User: The target is a bacterial thiamine-binding protein domain-containing protein.

Target sequence: MKVMIQVSVYPLGTEKIGERVMEAIQAISDMGLETFTNPMSTTISCELEDGLEALGKMYRAIGQDGKAIMNVTVSNACG

Starting nanobody, numbered sequentially: QVQLQESGGGLVQPGGSLRLSCAASGSISGILSEGWYRQDPGKGRELVALIFSSGGTSYAGSVKGRFTISRDNAKNTVYLEMSSLKPEDTAVYYCNAYRIGEDGRNLFFWGQGTQVTVSS

In silico complex, binder last:
């Protein structure tokens, strides 16, 4: 099932938010997914199962060394 | 396009040291971060170290304190200095660069890899 996932990550307790966001994006760099980043969020165009795996990798990248919030919207209606 | 060329891999004994180099060429303006990844056969690539355009760095827990990533902007080259090497550090090491394209697309560029083998 093809989906579009919009994800925003909010690392807590750090002033280096941009670097933490880039860590999350880099965590899925080897998956071959089409991803787009703007100042508000990252959008992933993928199969559902690949998108769920990507979200897990992104959250682990920023959540292991601190607290973080991840906000996710999943839609199959964007096409 | 961005071209990345790794060098410096080889065979080393446990406890030894190596320095990997990654030379970047081509359309290199706008790179936001560069990094090193490593891969065991049959597995995905594991992030080892990142260096950001700000000069900040990030390391995997398994290499923290033993590996150092740095950049020479005059040479457009990123280094990974590896010390206190262990057999579990054996892998193909890949250089990576990350940039956002004009349409917002995340673009990743990879080198061809260099083998590091830590063995008696």
């Amino acid at each position: 099932m093809k989906v579009m996932i919009q994800v925003s990550v909010y690392p807590l307790g750090t002033e280096k938010i941009g670097e933490r966001v880039m860590e999350a994006i880099q965590a899925i760099s080897d998956m071959g997914l089409e991803t787009f980043t703007n100042p508000m969020s990252t959008t992933i165009s993928c199969e559902l199962e690949d998108g769920l795996e990507a979200l897990g990798k992104m959250y682990r990248a920023i959540g292991q060394d601190g607290k973080a919030i991840m906000n996710v919207t999943v839609s199959n209606a964007c096409g | 396009q961005v071209q990345l060329q790794e060098s410096g891999g080889g065979l080393v004994q446990p406890g030894g040291s190596l320095r990997l180099s990654c030379a970047a060429s081509g359309s290199i303006s706008g790179i936001l971060s560069e990094g090193w990844y490593r891969q065991d056969p049959g597995k995905g690539r594991e992030l080892v170290a990142l260096i950001f355009s700000s000069g900040g760095t990030s390391y995997a827990g398994s290499v923290k304190g033993r590996f150092t990533i740095s950049r020479d902007n005059a040479k457009n080259t990123v280094y990974l200095e590896m010390s206190s090497l262990k057999p579990e550090d054996t892998a193909v090491y890949y250089c990576n660069a990350y940039r956002i394209g004009e349409d917002g697309r995340n673009l990743f560029f990879w080198g061809q890899g260099t083998q590091v083998t830590v063995s008696s």

Reply: All structures and binding changes here are computed, reflecting how a structure prediction model rates each variant's interface.

User: The first trial makes p.Ser54His, p.Gly104Leu and p.Asn106Glu in the binder. Ser54 hydrogen-bonds to target Glu19, while Gly104 and Asn106 in CDR3 pair backbones with target Thr37 and Thr35. Asn106 also hydrogen-bonds to both threonines and touches Ile25. What happens?

Reply: Predicted binding is greatly reduced, so the starting design remains the reference. No reliable binding geometry emerges. Larger side chains may disrupt the pairing with the target's strand.

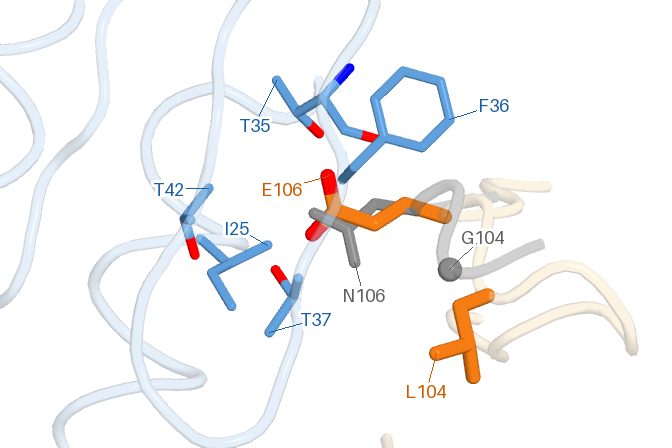
Mutations p.Asn106Glu and p.Gly104Leu overlaid on the earlier pose near target Thr35 and Thr37, with old side chains gray, new ones orange and target residues blue. The close-ups each come from a single predicted structure, whose polar contacts are dashed; the description keeps to bonds found in a majority of the models.

User: What about p.Leu32Phe, p.Gly104Leu and p.Arg105Asn? Leu32 grazes target Met22, Gly104 pairs with target Thr37, and Arg105 lies against target Phe36 and salt-bridges to Glu34.

Reply: This ranks far lower, again without a dependable placement. Leucine at 104 is a shared suspect, though asparagine at 105 also removes a complementary charge.

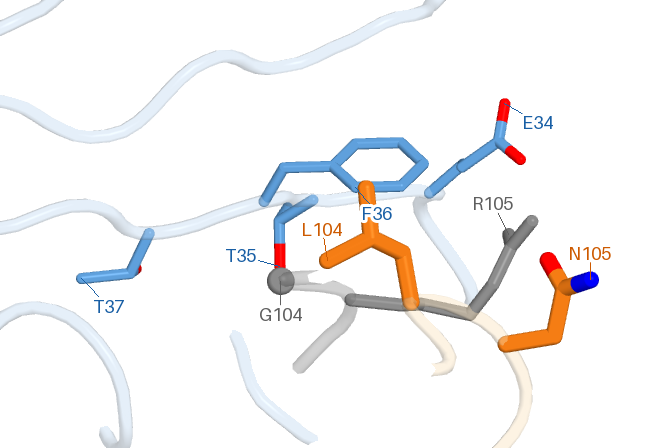
Mutations p.Gly104Leu and p.Arg105Asn overlaid on the earlier pose near target Glu34 to Thr37.

User: Next are p.Ser58Arg, p.Leu107Glu and p.Phe108Val. Ser58 in CDR2 hydrogen-bonds to target Glu23, Leu107 has no lasting contact, and Phe108 rests on target Ile25 and Ser29.

Reply: The calculation favors this set, which becomes the reference. Arg58 forms salt bridges with target Glu23 and Asp65, despite lying against the like-charged Arg20. Glu107 makes no lasting contact, and Val108 keeps only Ser29. Arginine's reach to two acids is a plausible explanation, although the mutations are not separated.

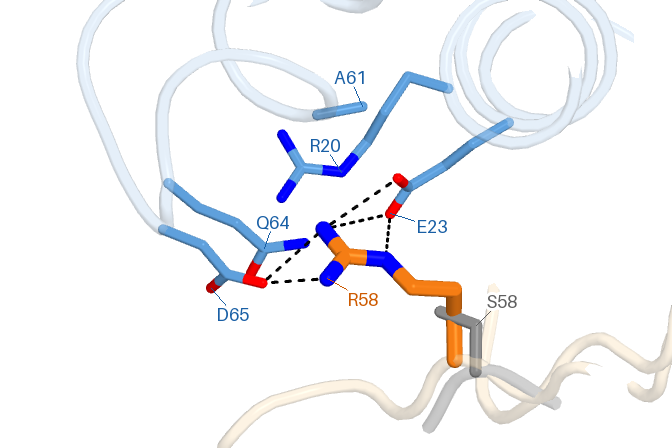
Mutation p.Ser58Arg with target Arg20, Glu23 and Asp65.

User: And p.Arg58Ser, p.Tyr98Lys and p.Asn106Asp? Arg58 holds those salt bridges, Tyr98 covers target Met22 and Ile25, and Asn106 bonds to the target's threonines.

Reply: They are computed to be highly unfavorable, and the binder's position is uncertain. Serine at 58 allows a defined complex in the starting design, so the other mutations are suspect. Lysine brings charge to a hydrophobic patch, and aspartate lacks asparagine's side-chain hydrogen-bond donor.

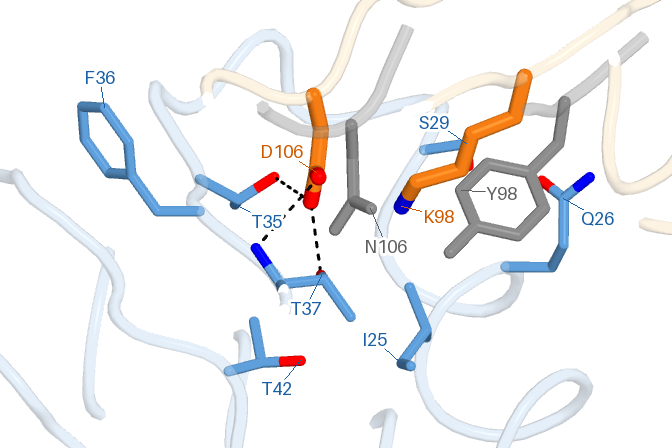
Mutations p.Asn106Asp and p.Tyr98Lys with target Ile25, Thr35 and Thr37.

User: How do p.Gly30Ser, p.Leu32Lys and p.Asp103His fare? Gly30 in CDR1 has no stable contact, Leu32 rests on target Met22, and Asp103 skims target Phe36.

Reply: Predicted binding is improved, making this the reference. Ser30 has no stable contact either, and Lys32 and His103 only brush Met22 and Phe36. These contacts do not explain the gain, though a more positive binder may suit this acid-rich surface.

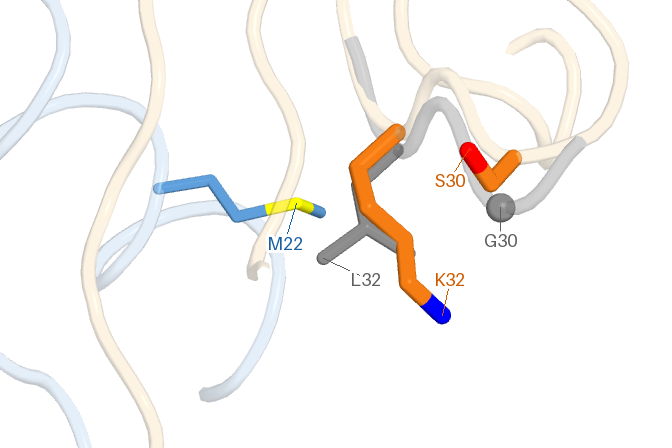
Mutations p.Leu32Lys and p.Gly30Ser with target Met22.

User: Consider p.Ser54Asp, p.Tyr98Leu and p.Val108Gly. Ser54 bonds to target Glu19, Tyr98 covers target Met22, Ile25 and Gln26, and Val108 touches target Ser29.

Reply: The variant ranks much lower. Asp54 puts a negative charge beside Glu19, Leu98 misses Met22, and Gly108 loses Ser29. Binder Arg45 also loses its backbone hydrogen bond to target Asp30. Repulsion and thinner packing probably both contribute.

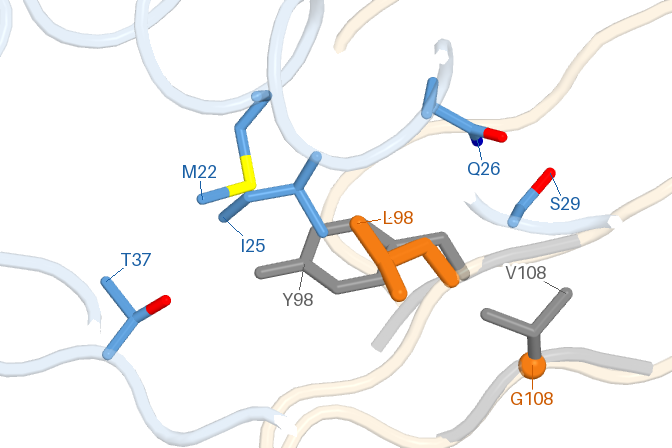
Mutations p.Tyr98Leu and p.Val108Gly with target Met22, Ile25, Gln26 and Ser29.

User: What of p.Lys32Ile, p.Leu50Gln and p.Phe52Lys? Lys32 brushes target Met22, Leu50 lies against target Glu23 and Gln26, and Phe52 against target Glu19 and Met22.

Reply: These are predicted to impair binding severely. Ile32 still grazes Met22, Gln50 hydrogen-bonds to Gln26, and Lys52 adds a salt bridge to Glu19. However, binder Tyr37 loses its hydrogen bonds to Gln26, and Ser54 its bond to Glu19. New polar contacts apparently cannot replace hydrophobic cover on this helix.

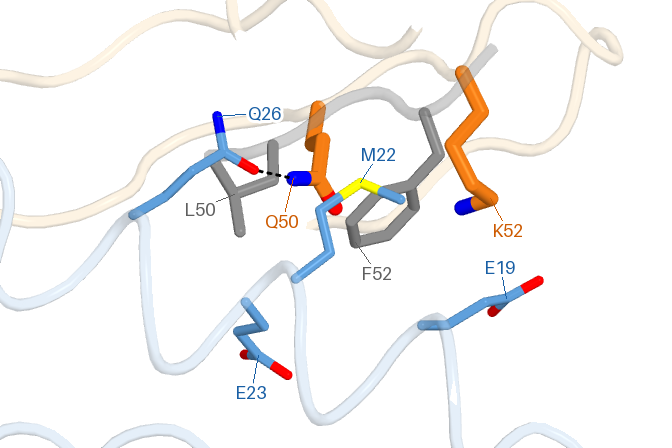
Mutations p.Phe52Lys and p.Leu50Gln with target Glu19, Met22, Glu23 and Gln26.

User: Now take p.Glu34Leu, p.Leu50Val and p.Gly56Asn. The binder's Glu34 grazes target Gln26, Leu50 meets target Glu23 and Gln26, and Gly56 skims target Glu19.

Reply: The calculation strongly disfavors them. Asn56 hydrogen-bonds to Glu19, but Leu34 and Val50 make no lasting contact. Binder Tyr37 and Arg45 lose their hydrogen bonds to target Gln26 and Asp30. Valine may be too short to reach the helix.

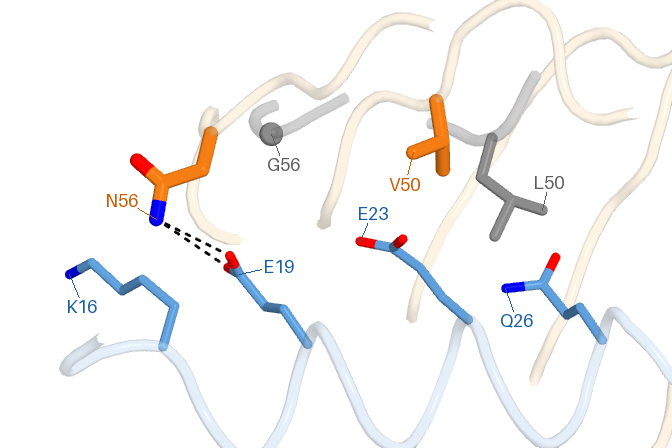
Mutations p.Gly56Asn and p.Leu50Val with target Glu19, Glu23 and Gln26.

User: What follows from p.Phe52Lys, p.Arg58Glu and p.Gly104Phe? Phe52 covers target Glu19 and Met22, Arg58 bridges target Glu23 and Asp65, and Gly104 pairs with target Thr37.

Reply: Predicted binding is sharply reduced, with no trustworthy arrangement of the complex. Glutamate at 58 would face two acids, and phenylalanine at 104 could crowd the strand. Any of the three mutations might contribute.

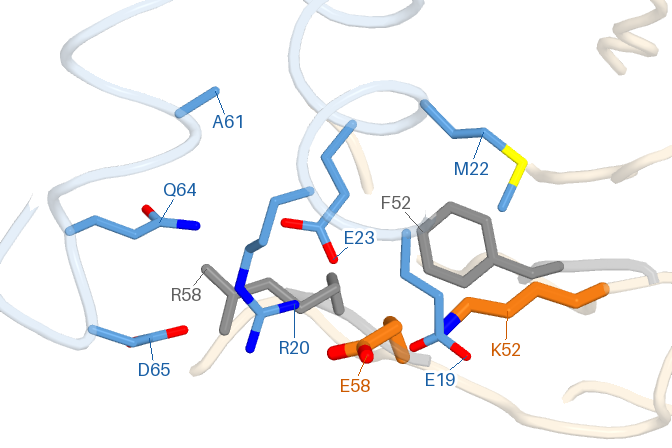
Mutations p.Arg58Glu and p.Phe52Lys with target Glu19, Met22, Glu23 and Asp65.

User: And p.Asn96Ser with p.Tyr98Trp? Asn96 hydrogen-bonds to target Gln26, and Tyr98 covers target Met22, Ile25 and Gln26.

Reply: The pair ranks higher and becomes the reference. Trp98 covers the same three residues, while Ser96 has no lasting contact. Binder Tyr37 loses one hydrogen bond to Gln26 but keeps the one to its backbone. The broader ring may fill this patch better, perhaps with the smaller serine making room.

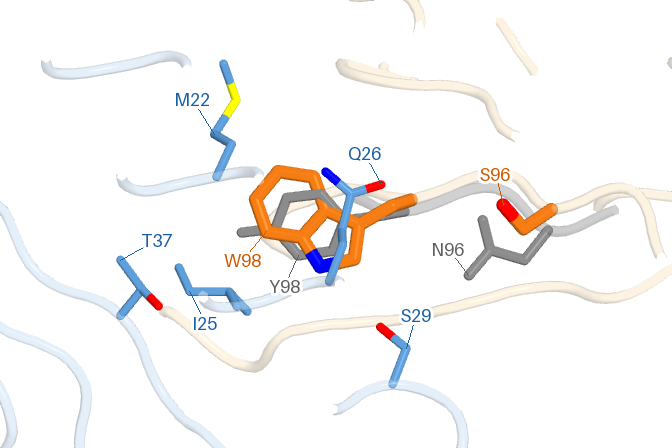
Mutations p.Tyr98Trp and p.Asn96Ser with target Met22, Ile25 and Gln26.

User: Next come p.Gly56Thr, p.Arg58His and p.Asn106His. Gly56 skims target Glu19, Arg58 bridges the two target acids, and Asn106 bonds to target Thr35 and Thr37.

Reply: This is computed to be very unfavorable. Thr56 hydrogen-bonds to target Lys16 and Glu19, and His106 keeps the strand bonds while adding contacts. His58, though, only bonds to Glu23, and binder Gly61 loses its backbone bond to target Gln64. The missing salt bridges may outweigh the additions.

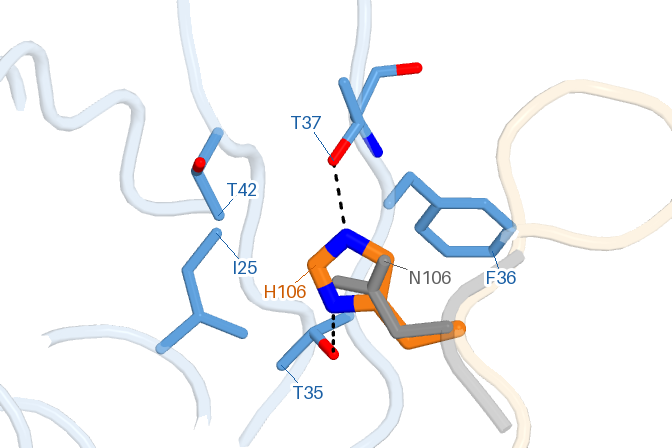
Mutation p.Asn106His with target Ile25, Thr35, Phe36 and Thr37.

User: How about p.Leu50Phe, p.Arg58Tyr and p.Arg105Asn? Leu50 rests on target Glu23 and Gln26, Arg58 salt-bridges to target Glu23 and Asp65, and Arg105 to target Glu34.

Reply: It ranks far below the reference, and the model cannot settle on a placement. Both arginines' charges are gone, and phenylalanine may be too bulky at 50.

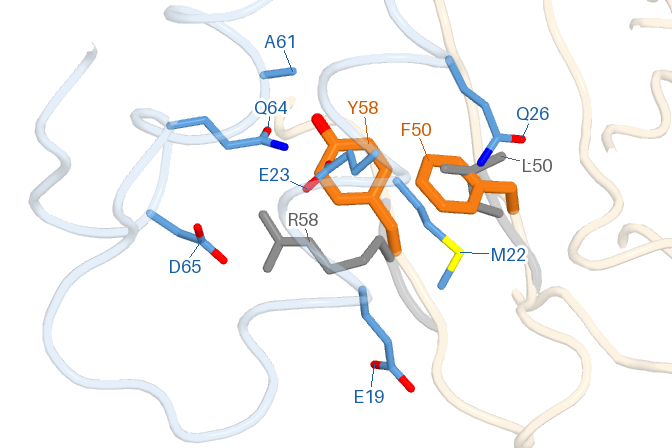
Mutations p.Arg58Tyr and p.Leu50Phe overlaid on the earlier pose near target Glu23, Gln26 and Asp65.

User: What about p.Trp98Thr, p.His103Val and p.Asn106His? Trp98 covers target Met22, Ile25 and Gln26, His103 brushes target Phe36, and Asn106 bonds to the target's threonines.

Reply: They are predicted to impair binding greatly. Thr98 offers only a hydrogen bond to Gln26. Val103 and His106 lie against Phe36, but His106 keeps just its backbone bond to Thr35 and a bond to Thr37, and binder Ile100 leaves Thr37. Uncovering the hydrophobic patch is a likely cost.

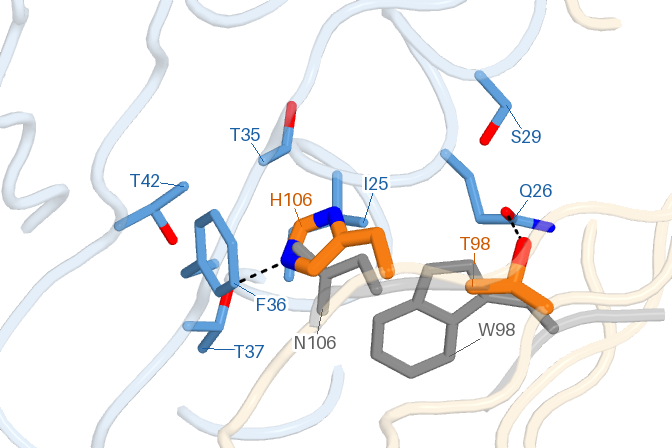
Mutations p.Asn106His and p.Trp98Thr with target Ile25, Gln26, Thr35 and Thr37.

User: And p.Arg58Asn with p.Ile100Thr? Arg58 bridges target Glu23 and Asp65, and Ile100 sits against target Thr37.

Reply: The calculation heavily disfavors the pair. Asn58 hydrogen-bonds to Glu23 without reaching Asp65, and Thr100 only grazes Thr37. Shorter, neutral polar side chains seem to supply neither the charge nor the packing.

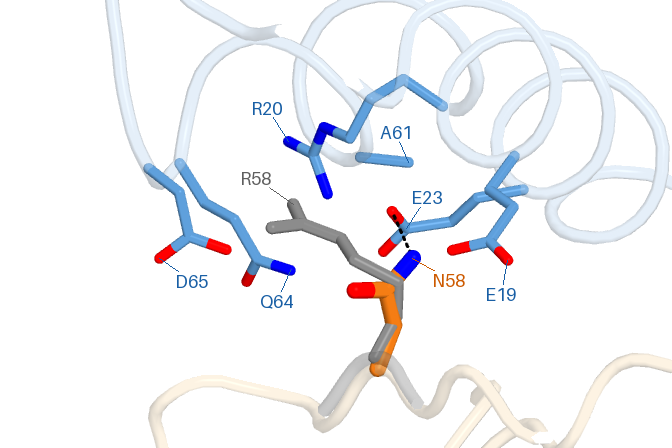
Mutation p.Arg58Asn with target Arg20, Glu23 and Asp65.

User: Consider p.Ser33Ala, p.Phe52Tyr and p.Arg58Tyr. Ser33 hydrogen-bonds to target Gln26, Phe52 covers target Glu19 and Met22, and Arg58 holds its salt bridges.

Reply: Predicted binding is much reduced. Ala33 loses Gln26. Tyr52 keeps its packing and hydrogen-bonds to Glu23 and the Glu19 backbone, while Tyr58 bonds to target Gln64. Once more, added hydrogen bonds do not appear to make up for lost salt bridges.

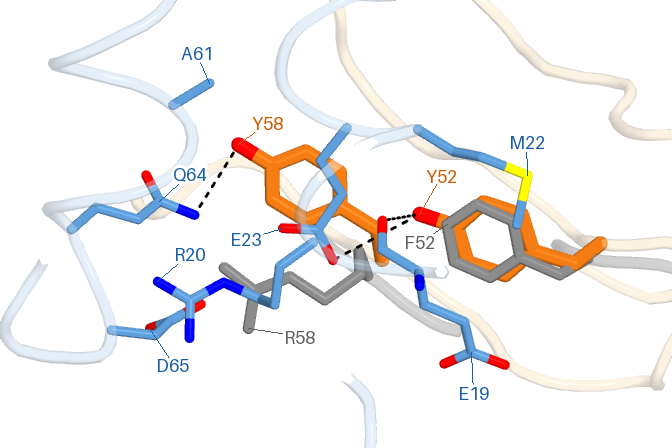
Mutations p.Arg58Tyr and p.Phe52Tyr with target Glu19, Met22, Glu23 and Gln64.

User: What do p.Tyr59Leu, p.Arg105Ala and p.Asn106Gly do? Tyr59's backbone bonds to target Gln64, Arg105 meets target Glu34 and Phe36, and Asn106 meets target Ile25, Thr35 and Thr37.

Reply: The variant ranks lower, though the drop is less severe. Leu59 and Gly106 keep their backbone bonds, and Ala105 still touches Phe36. Losing the Glu34 salt bridge and asparagine's side-chain contacts probably costs, while the surviving backbone pairing may limit the damage.

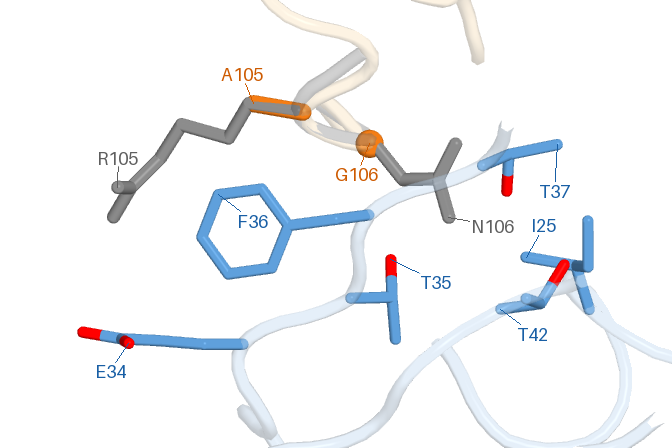
Mutations p.Asn106Gly and p.Arg105Ala with target Glu34, Thr35, Phe36 and Thr37.

User: Which design is best overall?

Reply: The reference carrying p.Gly30Ser, p.Leu32Lys, p.Ser58Arg, p.Asn96Ser, p.Tyr98Trp, p.Asp103His, p.Leu107Glu and p.Phe108Val. It ranks far above the start, with a confidently predicted interface.

Final sequence: QVQLQESGGGLVQPGGSLRLSCAASGSISSIKSEGWYRQDPGKGRELVALIFSSGGTRYAGSVKGRFTISRDNAKNTVYLEMSSLKPEDTAVYYCSAWRIGEHGRNEVFWGQGTQVTVSS

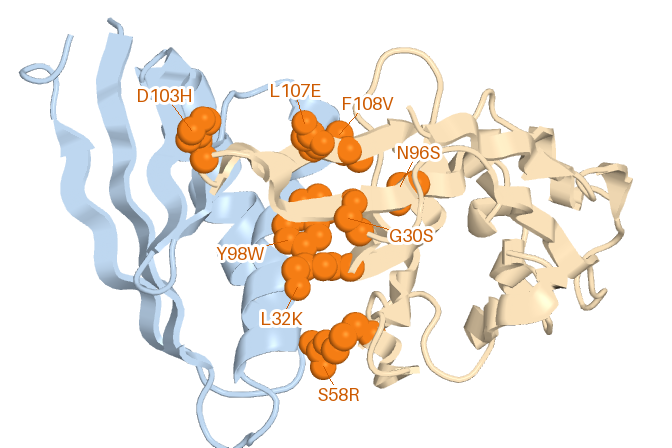
The whole final complex, target pale blue and binder pale orange, with side chains that differ from the start as orange spheres.

User: What does this target want from a binder?

Reply: Since mutations come in groups, preferences at single positions are inferences. Along the target's helix from Glu19 to Gln26, the predictions favor hydrophobic cover from binder Leu50, Phe52 and a large aromatic at 98, with tryptophan in the best design. Small hydroxyl side chains, Ser33 and Ser54, bond to target Gln26 and Glu19, while framework Tyr37, Arg45 and Trp110 hold the helix's end through Asp30.

They also favor long, positive side chains opposite the target's acids: Arg58 for Glu23 and Asp65, and Arg105 for Glu34. Along the target's strand at Thr35 and Thr37, they favor backbone pairing through binder Gly104 and Asn106, with Ile100 packed alongside.

The predictions argue against bulk at binder position 104, acids at 54, 58 or 106, and smaller or polar replacements at 50, 98 and 100. They likewise disfavor giving up salt bridges or hydrophobic cover in exchange for extra hydrogen bonds.